Substitutions in a minibinder against a bacterial winged helix protein

The starting design is a 92-residue minibinder that lays its first and second helices against its target, a bacterial conserved virulence factor B-like winged helix domain-containing protein.

Target sequence: MKNSYKHLKETVEPGVFTQWQEVDVEIYAFTDLGMKVAINNEYTGLVYGNQVYGDYHEGQKLKAYIKFVREDGKIDVSLQPKQIRHVASITDKIMEHLKAAGGKSGFNDKSSAEAIKKEFQVSKKVFKQAIGRLYKQHKIKITDNGIELVK

Starting design: SLAAEAFALIHELFLVVFGYDEEQLEDNPEVDRFIDEAFATVHRIQKRARRAEREGAEAGGPPDPRALRAVMRQARRAMRQIRRRIRELRAQ

In silico complex, binder last:
Amino acid sequence: MKNSYKHLKETVEPGVFTQWQEVDVEIYAFTDLGMKVAINNEYTGLVYGNQVYGDYHEGQKLKAYIKFVREDGKIDVSLQPKQIRHVASITDKIMEHLKAAGGKSGFNDKSSAEAIKKEFQVSKKVFKQAIGRLYKQHKIKITDNGIELVK
Amino acid sequence: SLAAEAFALIHELFLVVFGYDEEQLEDNPEVDRFIDEAFATVHRIQKRARRAEREGAEAGGPPDPRALRAVMRQARRAMRQIRRRIRELRAQ
């Protein structure tokens, strides 16, 4: 273990974190299970690889969230907020994308997961939930060719 | 108008499919395939409705009522089929 990460505690006592609490993380290692992160420069946490929807590298610092503290005190970390808040933030990104594109976009519910991941850094499921929310609110139209702002 | 009624049905179809998709917390290939097929069906119905609007406008008038009634029948049939399939998938 490199000296720069030797100080990190591998477990946490109950009550130190609340679920979905926002924390600062630094990515310090990639493993078969996912990314190891230093939480607030005090604790080791894990982001499971199947929850990673972007490109990350060692030394990168970003905001993250306490997903779950296990019974053994180990910490699971999410790079996205709780799903409801995550979908809400993605609706804002979609609206900004639409406004920047002149009110029309080629993305819709039929877009590939790869294209969505590249543009929005989210799963297709979250993206579909976000456009569904915008659609329910009458903020967008959905066409075969994409989505459009409601004038 | 008859066009407004057709698009209201299409809007409801989208809401039903989006609502069911929102309930899915885990990946399930059977459910994912159904959702994709359901969206494809709603898109086809919307495309027919928009074609009727375009053709009416090109002729200087409203959409053909026969075409819109056909769209509405298709939408109602799709609604019943999609809701029935959702009930079946929920029961698994």

On the binder's first helix, His11, Phe14, Leu15 and Phe18 gather around target Tyr135, while Asp21 and Glu22 form salt bridges with target Lys128 and Lys136, respectively. On the second helix, Phe39 and His43 meet the target loop at Asp109, and Gln46 hydrogen-bonds to the backbone of target Ile142.

All structures and effects of sequence changes described here are computed, not measured. Each design is made from, and compared with, the best so far, called the reference. Substitutions always refer to the binder.

Design 1. Q: Is the E22D/H43K variant likely to gain or lose affinity? A: It is predicted to lose affinity. In the reference, binder Glu22 pairs with target Lys136, and binder His43 hydrogen-bonds to target Asp109 while resting against it and Lys110. The variant cannot be placed reliably on the target, so its contacts offer no explanation, and neither substitution can be blamed alone.

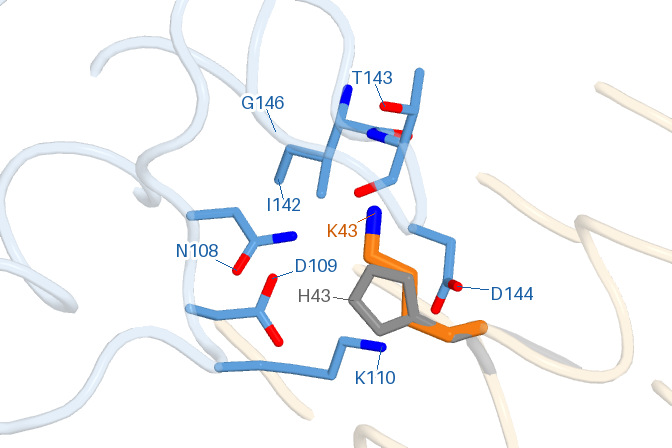
H43K is overlaid on the earlier pose near target Asp109 and Lys110, with the old side chain gray, the new one orange and target residues blue. Only one of the repeated predictions is pictured each time, with dashes for its possible hydrogen bonds; the discussion ignores those that don't recur across predictions.

Design 2. Q: Can I order G19D/A40D without worrying about losing binding? A: Yes, binding is predicted to improve, and this design becomes the reference. Neither Gly19 on the binder's first helix nor Ala40 on its second has a lasting contact with the target. As aspartates, they form salt bridges with target Lys136 and Lys110, respectively, and binder Arg50 gains a hydrogen bond to the backbone of target Ile142. Matching the lysines with acids plausibly explains the gain, though each substitution's share is unknown.

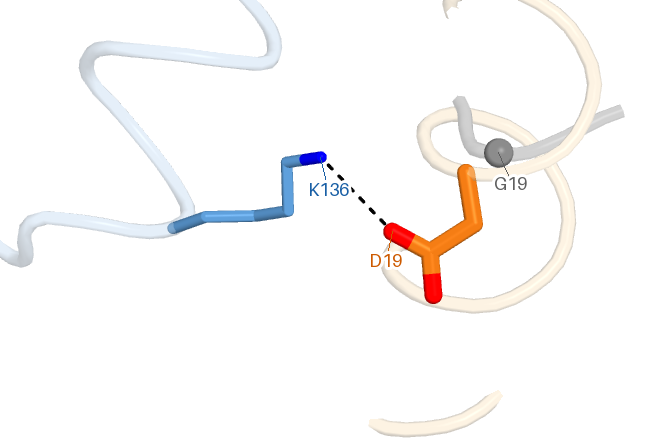
G19D is shown beside target Lys136.

Design 3. Q: Could you tell me whether F14I improves affinity? A: No, predicted affinity drops sharply. Phe14, on the binder's first helix, lies against target Tyr135 and Ile142, and with isoleucine no dependable binding arrangement emerges. Hydrophobicity alone seems insufficient: the shorter, branched side chain probably cannot replace the reach and flat face of the ring.

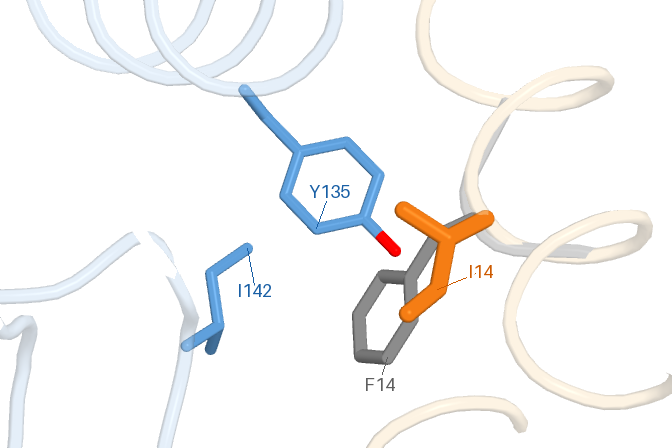
F14I is shown with target Tyr135 and Ile142.

Design 4. Q: Does H43E improve complementarity at the interface? A: No, modelled binding becomes far worse. Binder His43 hydrogen-bonds to target Asp109, whereas the glutamate variant has no trustworthy placement. A charged glutamate cannot donate that bond and may be repelled by the aspartate, despite having target Lys110 nearby.

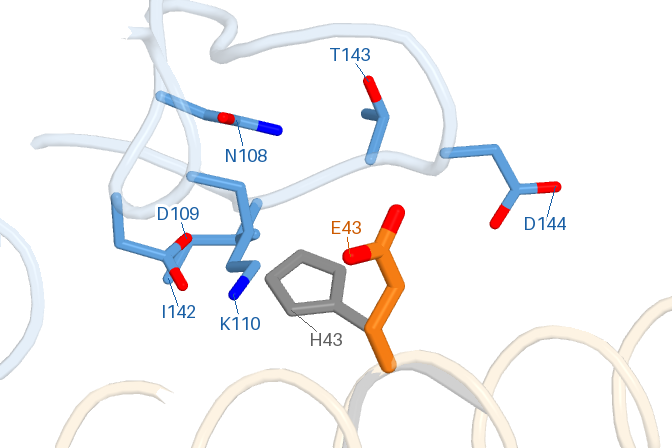
H43E is overlaid on the earlier pose beside target Asn108, Asp109 and Lys110.

Design 5. Q: Is F14A likely to raise or lower affinity? A: It is predicted to lower it greatly. Alanine removes the ring that the binder sets against target Tyr135 and Ile142, and the binder's position becomes uncertain. Together with the isoleucine result, this suggests that the patch needs a large, probably aromatic, side chain to cover it.

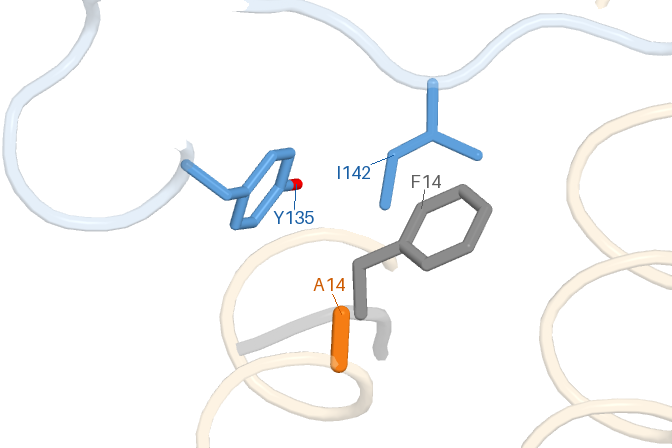
F14A is shown with target Tyr135 and Ile142.

Design 6. Q: Can I order F39I/H43S and expect to keep binding? A: No, binding is predicted to drop. On the binder's second helix, Ile39 still leans on target Asp109 as phenylalanine does. Ser43, however, loses histidine's hold on that aspartate and only grazes target Lys110, and binder Phe18 loses contact with target Ile131. Serine may be too short to engage the loop, although the substitutions are not tested separately.

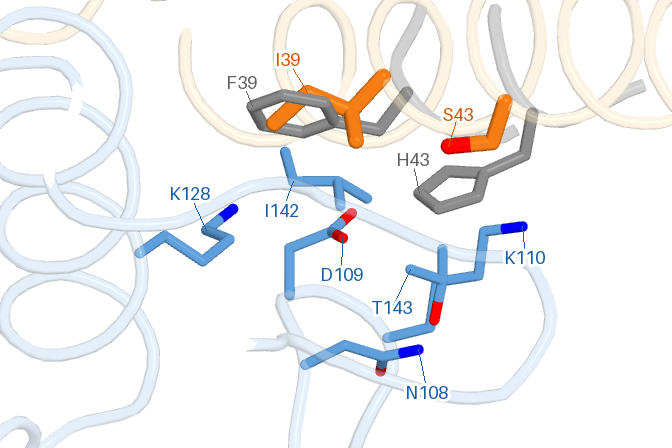
F39I/H43S is shown with target Asp109, Lys110 and Lys128.

Design 7. Q: Would you tell me whether I35H improves affinity? A: No, predicted affinity is about steady, and the reference stays. Ile35, on the binder's second helix, only brushes target Lys128, while histidine settles against it. Binder Asp27 gains contacts with target Tyr53 and Lys125, as does binder Phe39 with target Lys110, but binder His43 lets go of target Asp109. The gains and losses may simply cancel.

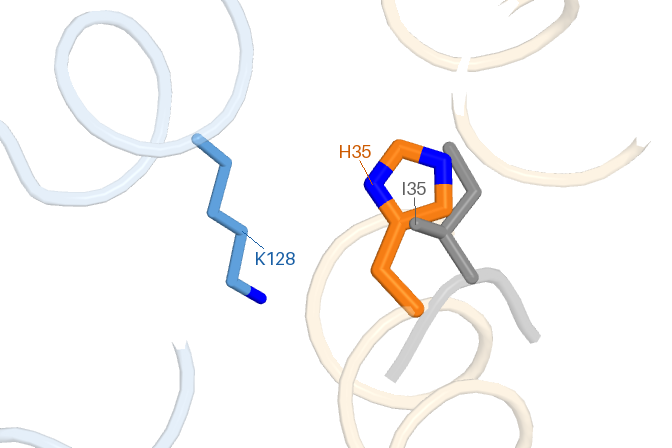
I35H is shown beside target Lys128.

Design 8. Q: Does H43Y make the surfaces more complementary? A: No, computed binding worsens greatly. Tyrosine, like the binder's histidine, is aromatic and can donate a hydrogen bond, yet the variant finds no convincing position on the target. Its longer side chain may not fit the space beside target Asp109 and Lys110.

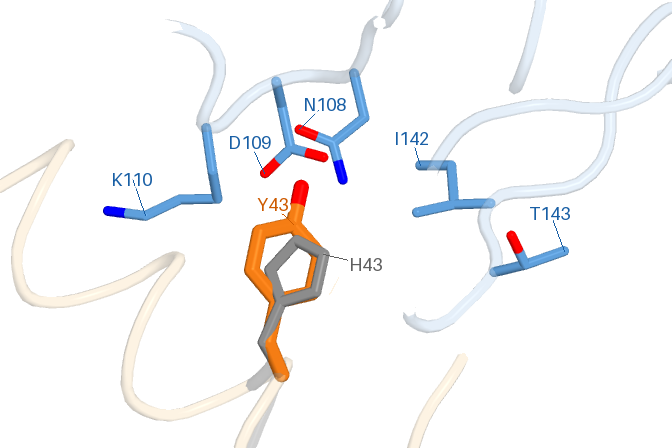
H43Y is overlaid on the earlier pose near target Asp109, Lys110 and Ile142.

Design 9. Q: Is F39H/H43W likely to gain or lose affinity? A: A large loss is predicted. Binder Phe39 and His43 both rest on target Asp109, and with both replaced the complex cannot be modelled with confidence. Tryptophan may crowd the loop, as suspected for tyrosine, but the more polar ring at binder position 39 could also contribute.

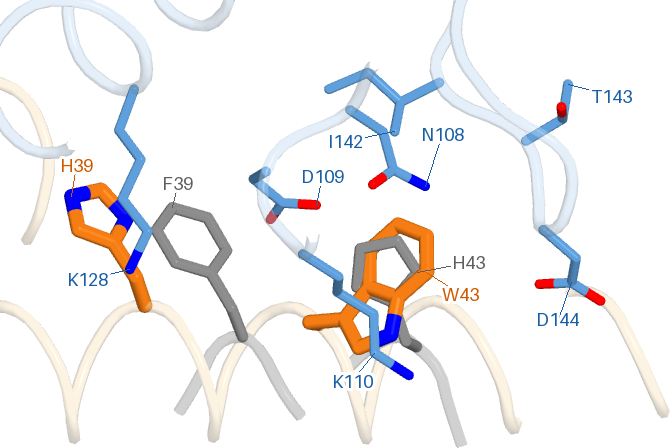
F39H/H43W is shown with target Asp109, Lys110 and Lys128.

Design 10. Q: Can I order D40Y/H43R without risking binding? A: No, binding is expected to drop. Binder Tyr40 gives up aspartate's salt bridge to target Lys110 and finds no stable partner. Binder Arg43 forms a salt bridge with target Asp109, but also brings its positive charge close to Lys110. Either the lost bridge or the repulsion could be responsible. With opposite charges side by side, this loop is an awkward partner for a long, charged residue.

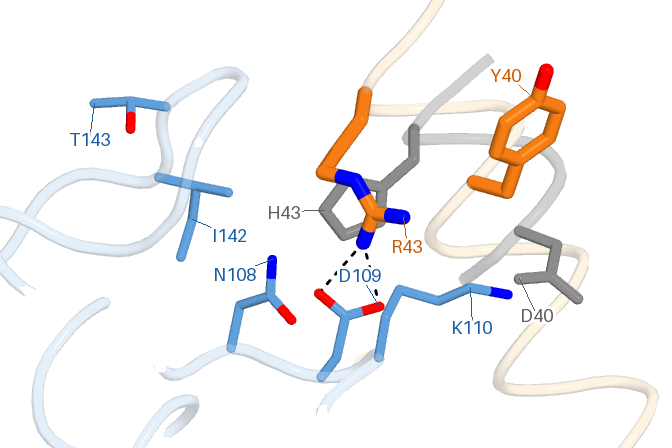
D40Y/H43R is shown with target Asn108, Asp109 and Lys110.

Design 11. Q: Could you say whether D19Y improves affinity? A: No, predicted affinity falls. Binder Tyr19 lies against target Lys136 in place of aspartate's salt bridge, and binder Arg50 loses its hydrogen bond to the backbone of target Ile142. Charge pairing appears to be worth more here than added bulk.

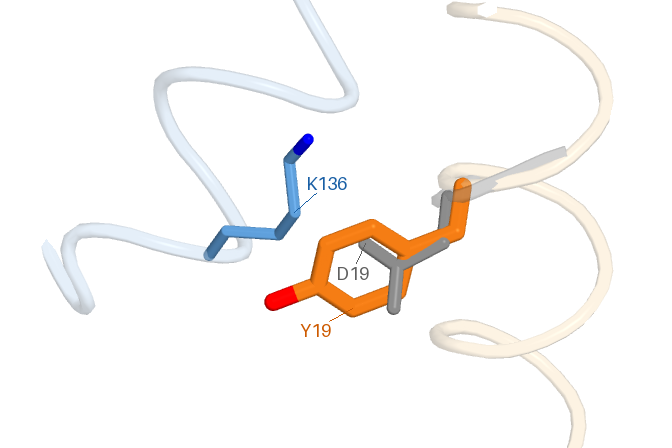
D19Y is shown beside target Lys136.

Design 12. Q: Does H11M improve the fit with the target? A: No, modelled binding worsens. Met11, on the binder's first helix, still touches target Tyr135 and also reaches target His138, but lacks histidine's hydrogen bond to the tyrosine. Binder Asp40 and Arg50 also lose their bonds to target Lys110 and Ile142, respectively. The histidine's directional bond may help align the whole binder.

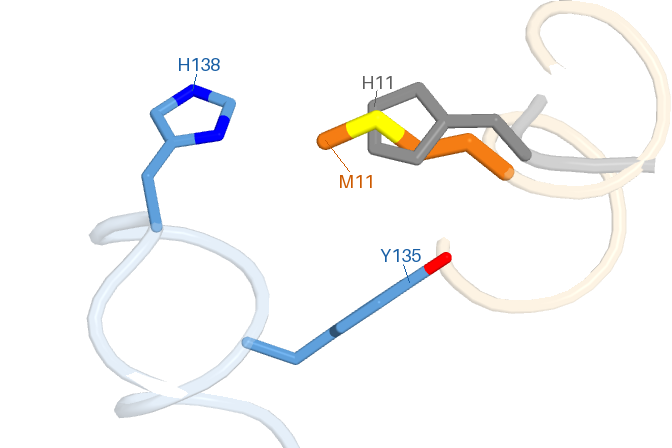
H11M is shown with target Tyr135 and His138.

Design 13. Q: Is F18H likely to strengthen or weaken binding? A: It is predicted to weaken it severely. In the reference, Phe18 on the binder's first helix nestles among target Asp109, Ile131, Gly132, Tyr135 and Ile142. With histidine, no reliable complex emerges. A smaller, polar ring is probably a poor match for this largely nonpolar hollow.

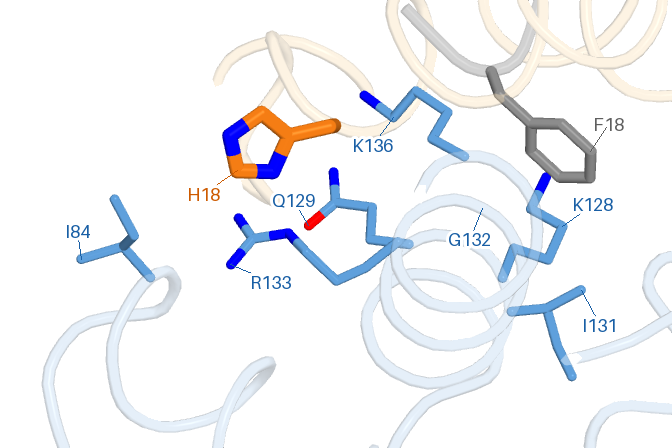
F18H is overlaid on the earlier pose near target Ile131, Gly132 and Lys136.

Design 14. Q: Can I order Q46N without worrying about binding? A: No, a drop is predicted. Binder Gln46 hydrogen-bonds to the backbone of target Ile142, in a strand, whereas Asn46 only skims target Ile142, Thr143 and Asp144. Asparagine carries the same amide on a chain one carbon shorter, so the likely problem is reach.

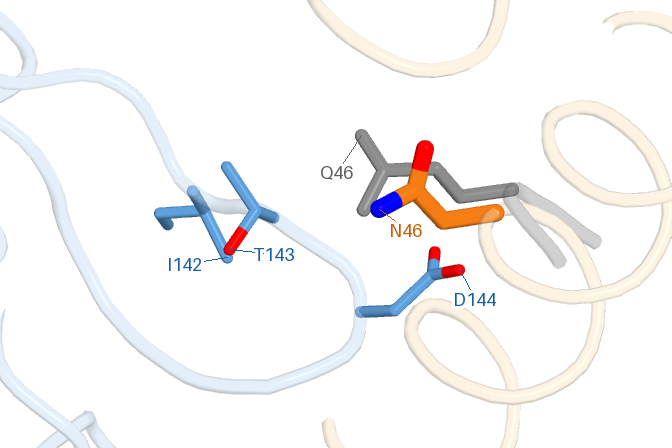
Q46N is shown with target Ile142, Thr143 and Asp144.

Design 15. Q: Could you tell me whether D21L improves affinity? A: Yes, predicted affinity improves greatly, and this design becomes the reference, keeping G19D/A40D. In the outgoing reference, Asp21 on the binder's first helix touches target Lys128 but no longer forms the salt bridge seen at the start. Leucine keeps that contact and a hydrogen bond from its own backbone to target Gln129, and now also fits against the glutamine. The carbon-rich stems of these target side chains probably suit a nonpolar neighbor better than an unpaired acid.

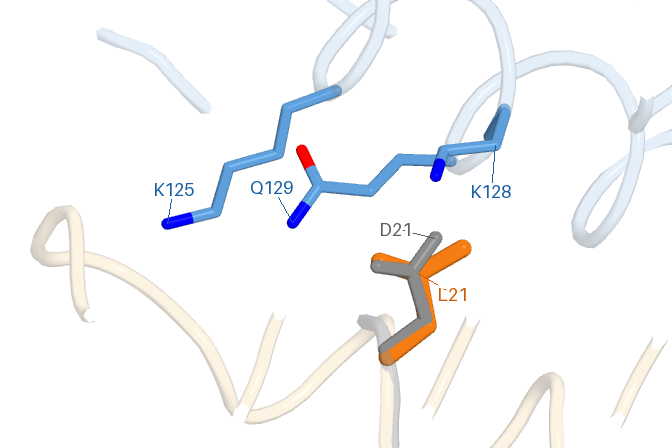
D21L is shown with target Lys125, Lys128 and Gln129.

Design 16. Q: Does E22D improve complementarity at the interface? A: No, predicted binding is essentially unchanged, and the substitution is not kept. The shorter acid still pairs with target Lys136, although binder Leu15 loses contact with that lysine and binder Phe18 with target Asp109. Charge seems to matter more than length here. This also points to H43K as the likelier cause of the loss in design 1, though the reference differs.

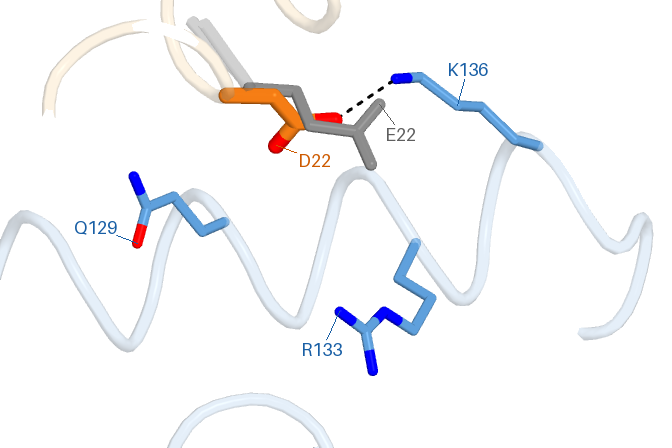
E22D is shown with target Gln129, Arg133 and Lys136.

Design 17. Q: Is L25N/Q46I likely to gain or lose affinity? A: It is predicted to lose affinity. Position 25, in a binder loop, makes only glancing contact with either side chain. Binder Ile46 cannot make glutamine's hydrogen bond to the backbone of target Ile142. Binder Asp32 gains a salt bridge to target Lys125, but binder Asp40 and Phe18 part from target Lys110 and Asp109, respectively. The missing hydrogen bond echoes Q46N, although L25N may contribute.

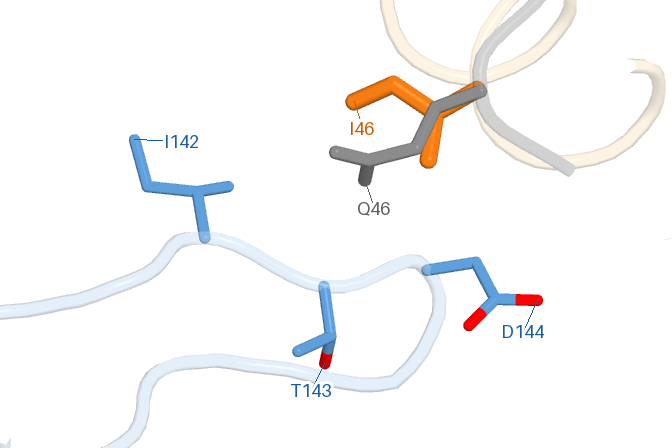
Q46I is shown with target Ile142, Thr143 and Asp144.

Design 18. Q: Can I order L21N/Q24E and expect binding to hold? A: No, predicted binding drops steeply. Binder Asn21 adds a hydrogen bond to the backbone of target Lys125 but loses leucine's close fit against target Lys128 and Gln129. In the binder loop, the backbone of Gln24 bonds to target Gln83, Lys125 and Gln129, while that of Glu24 keeps only Lys125. Binder Asp27 also loses its salt bridge to that lysine. Lost nonpolar contact and a disturbed loop could both matter.

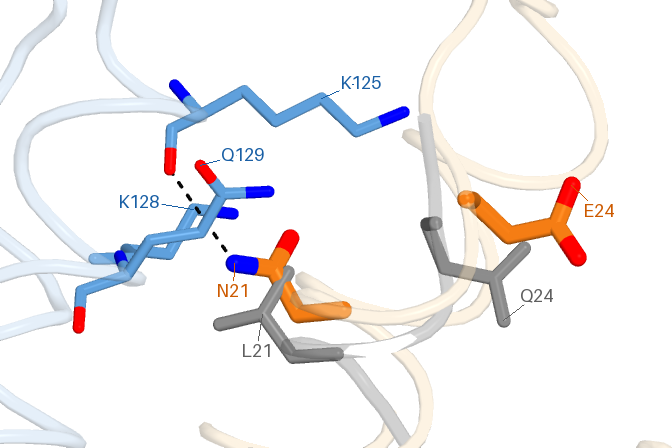
L21N/Q24E is shown with target Lys125, Lys128 and Gln129.

The best design overall is design 15, carrying G19D/D21L/A40D. Its interface is modelled with confidence, and it is predicted to bind far better than the starting design.

Final design: SLAAEAFALIHELFLVVFDYLEEQLEDNPEVDRFIDEAFDTVHRIQKRARRAEREGAEAGGPPDPRALRAVMRQARRAMRQIRRRIRELRAQ

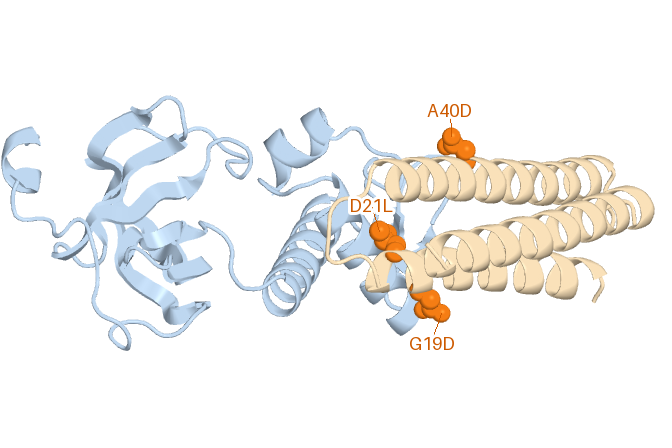
The whole final complex is shown with the target pale blue, the binder pale orange and the G19D/D21L/A40D side chains as orange spheres.

What does this target want from a binder? The predictions favor an aromatic core on the binder's first helix, with Phe14 and Phe18 covering target Tyr135 and Ile142, and His11 hydrogen-bonding to the tyrosine. Further along that helix, they favor nonpolar Leu21 against target Lys128 and Gln129.

Around this core, they favor acids facing lysines: binder Asp19 and either acid at position 22 toward target Lys136, and binder Asp40 toward target Lys110. On the second helix, they favor the compact, polar ring of His43 beside the target's mixed-charge loop, and Gln46, long enough to hydrogen-bond to the target strand.

The predictions argue against smaller aliphatic residues at binder position 14, a polar ring at 18, an acid or a larger ring at 43, and a shorter amide at 46. They also disfavor trading the hydrogen bond at 11 or the salt bridge at 19 for surface contact alone.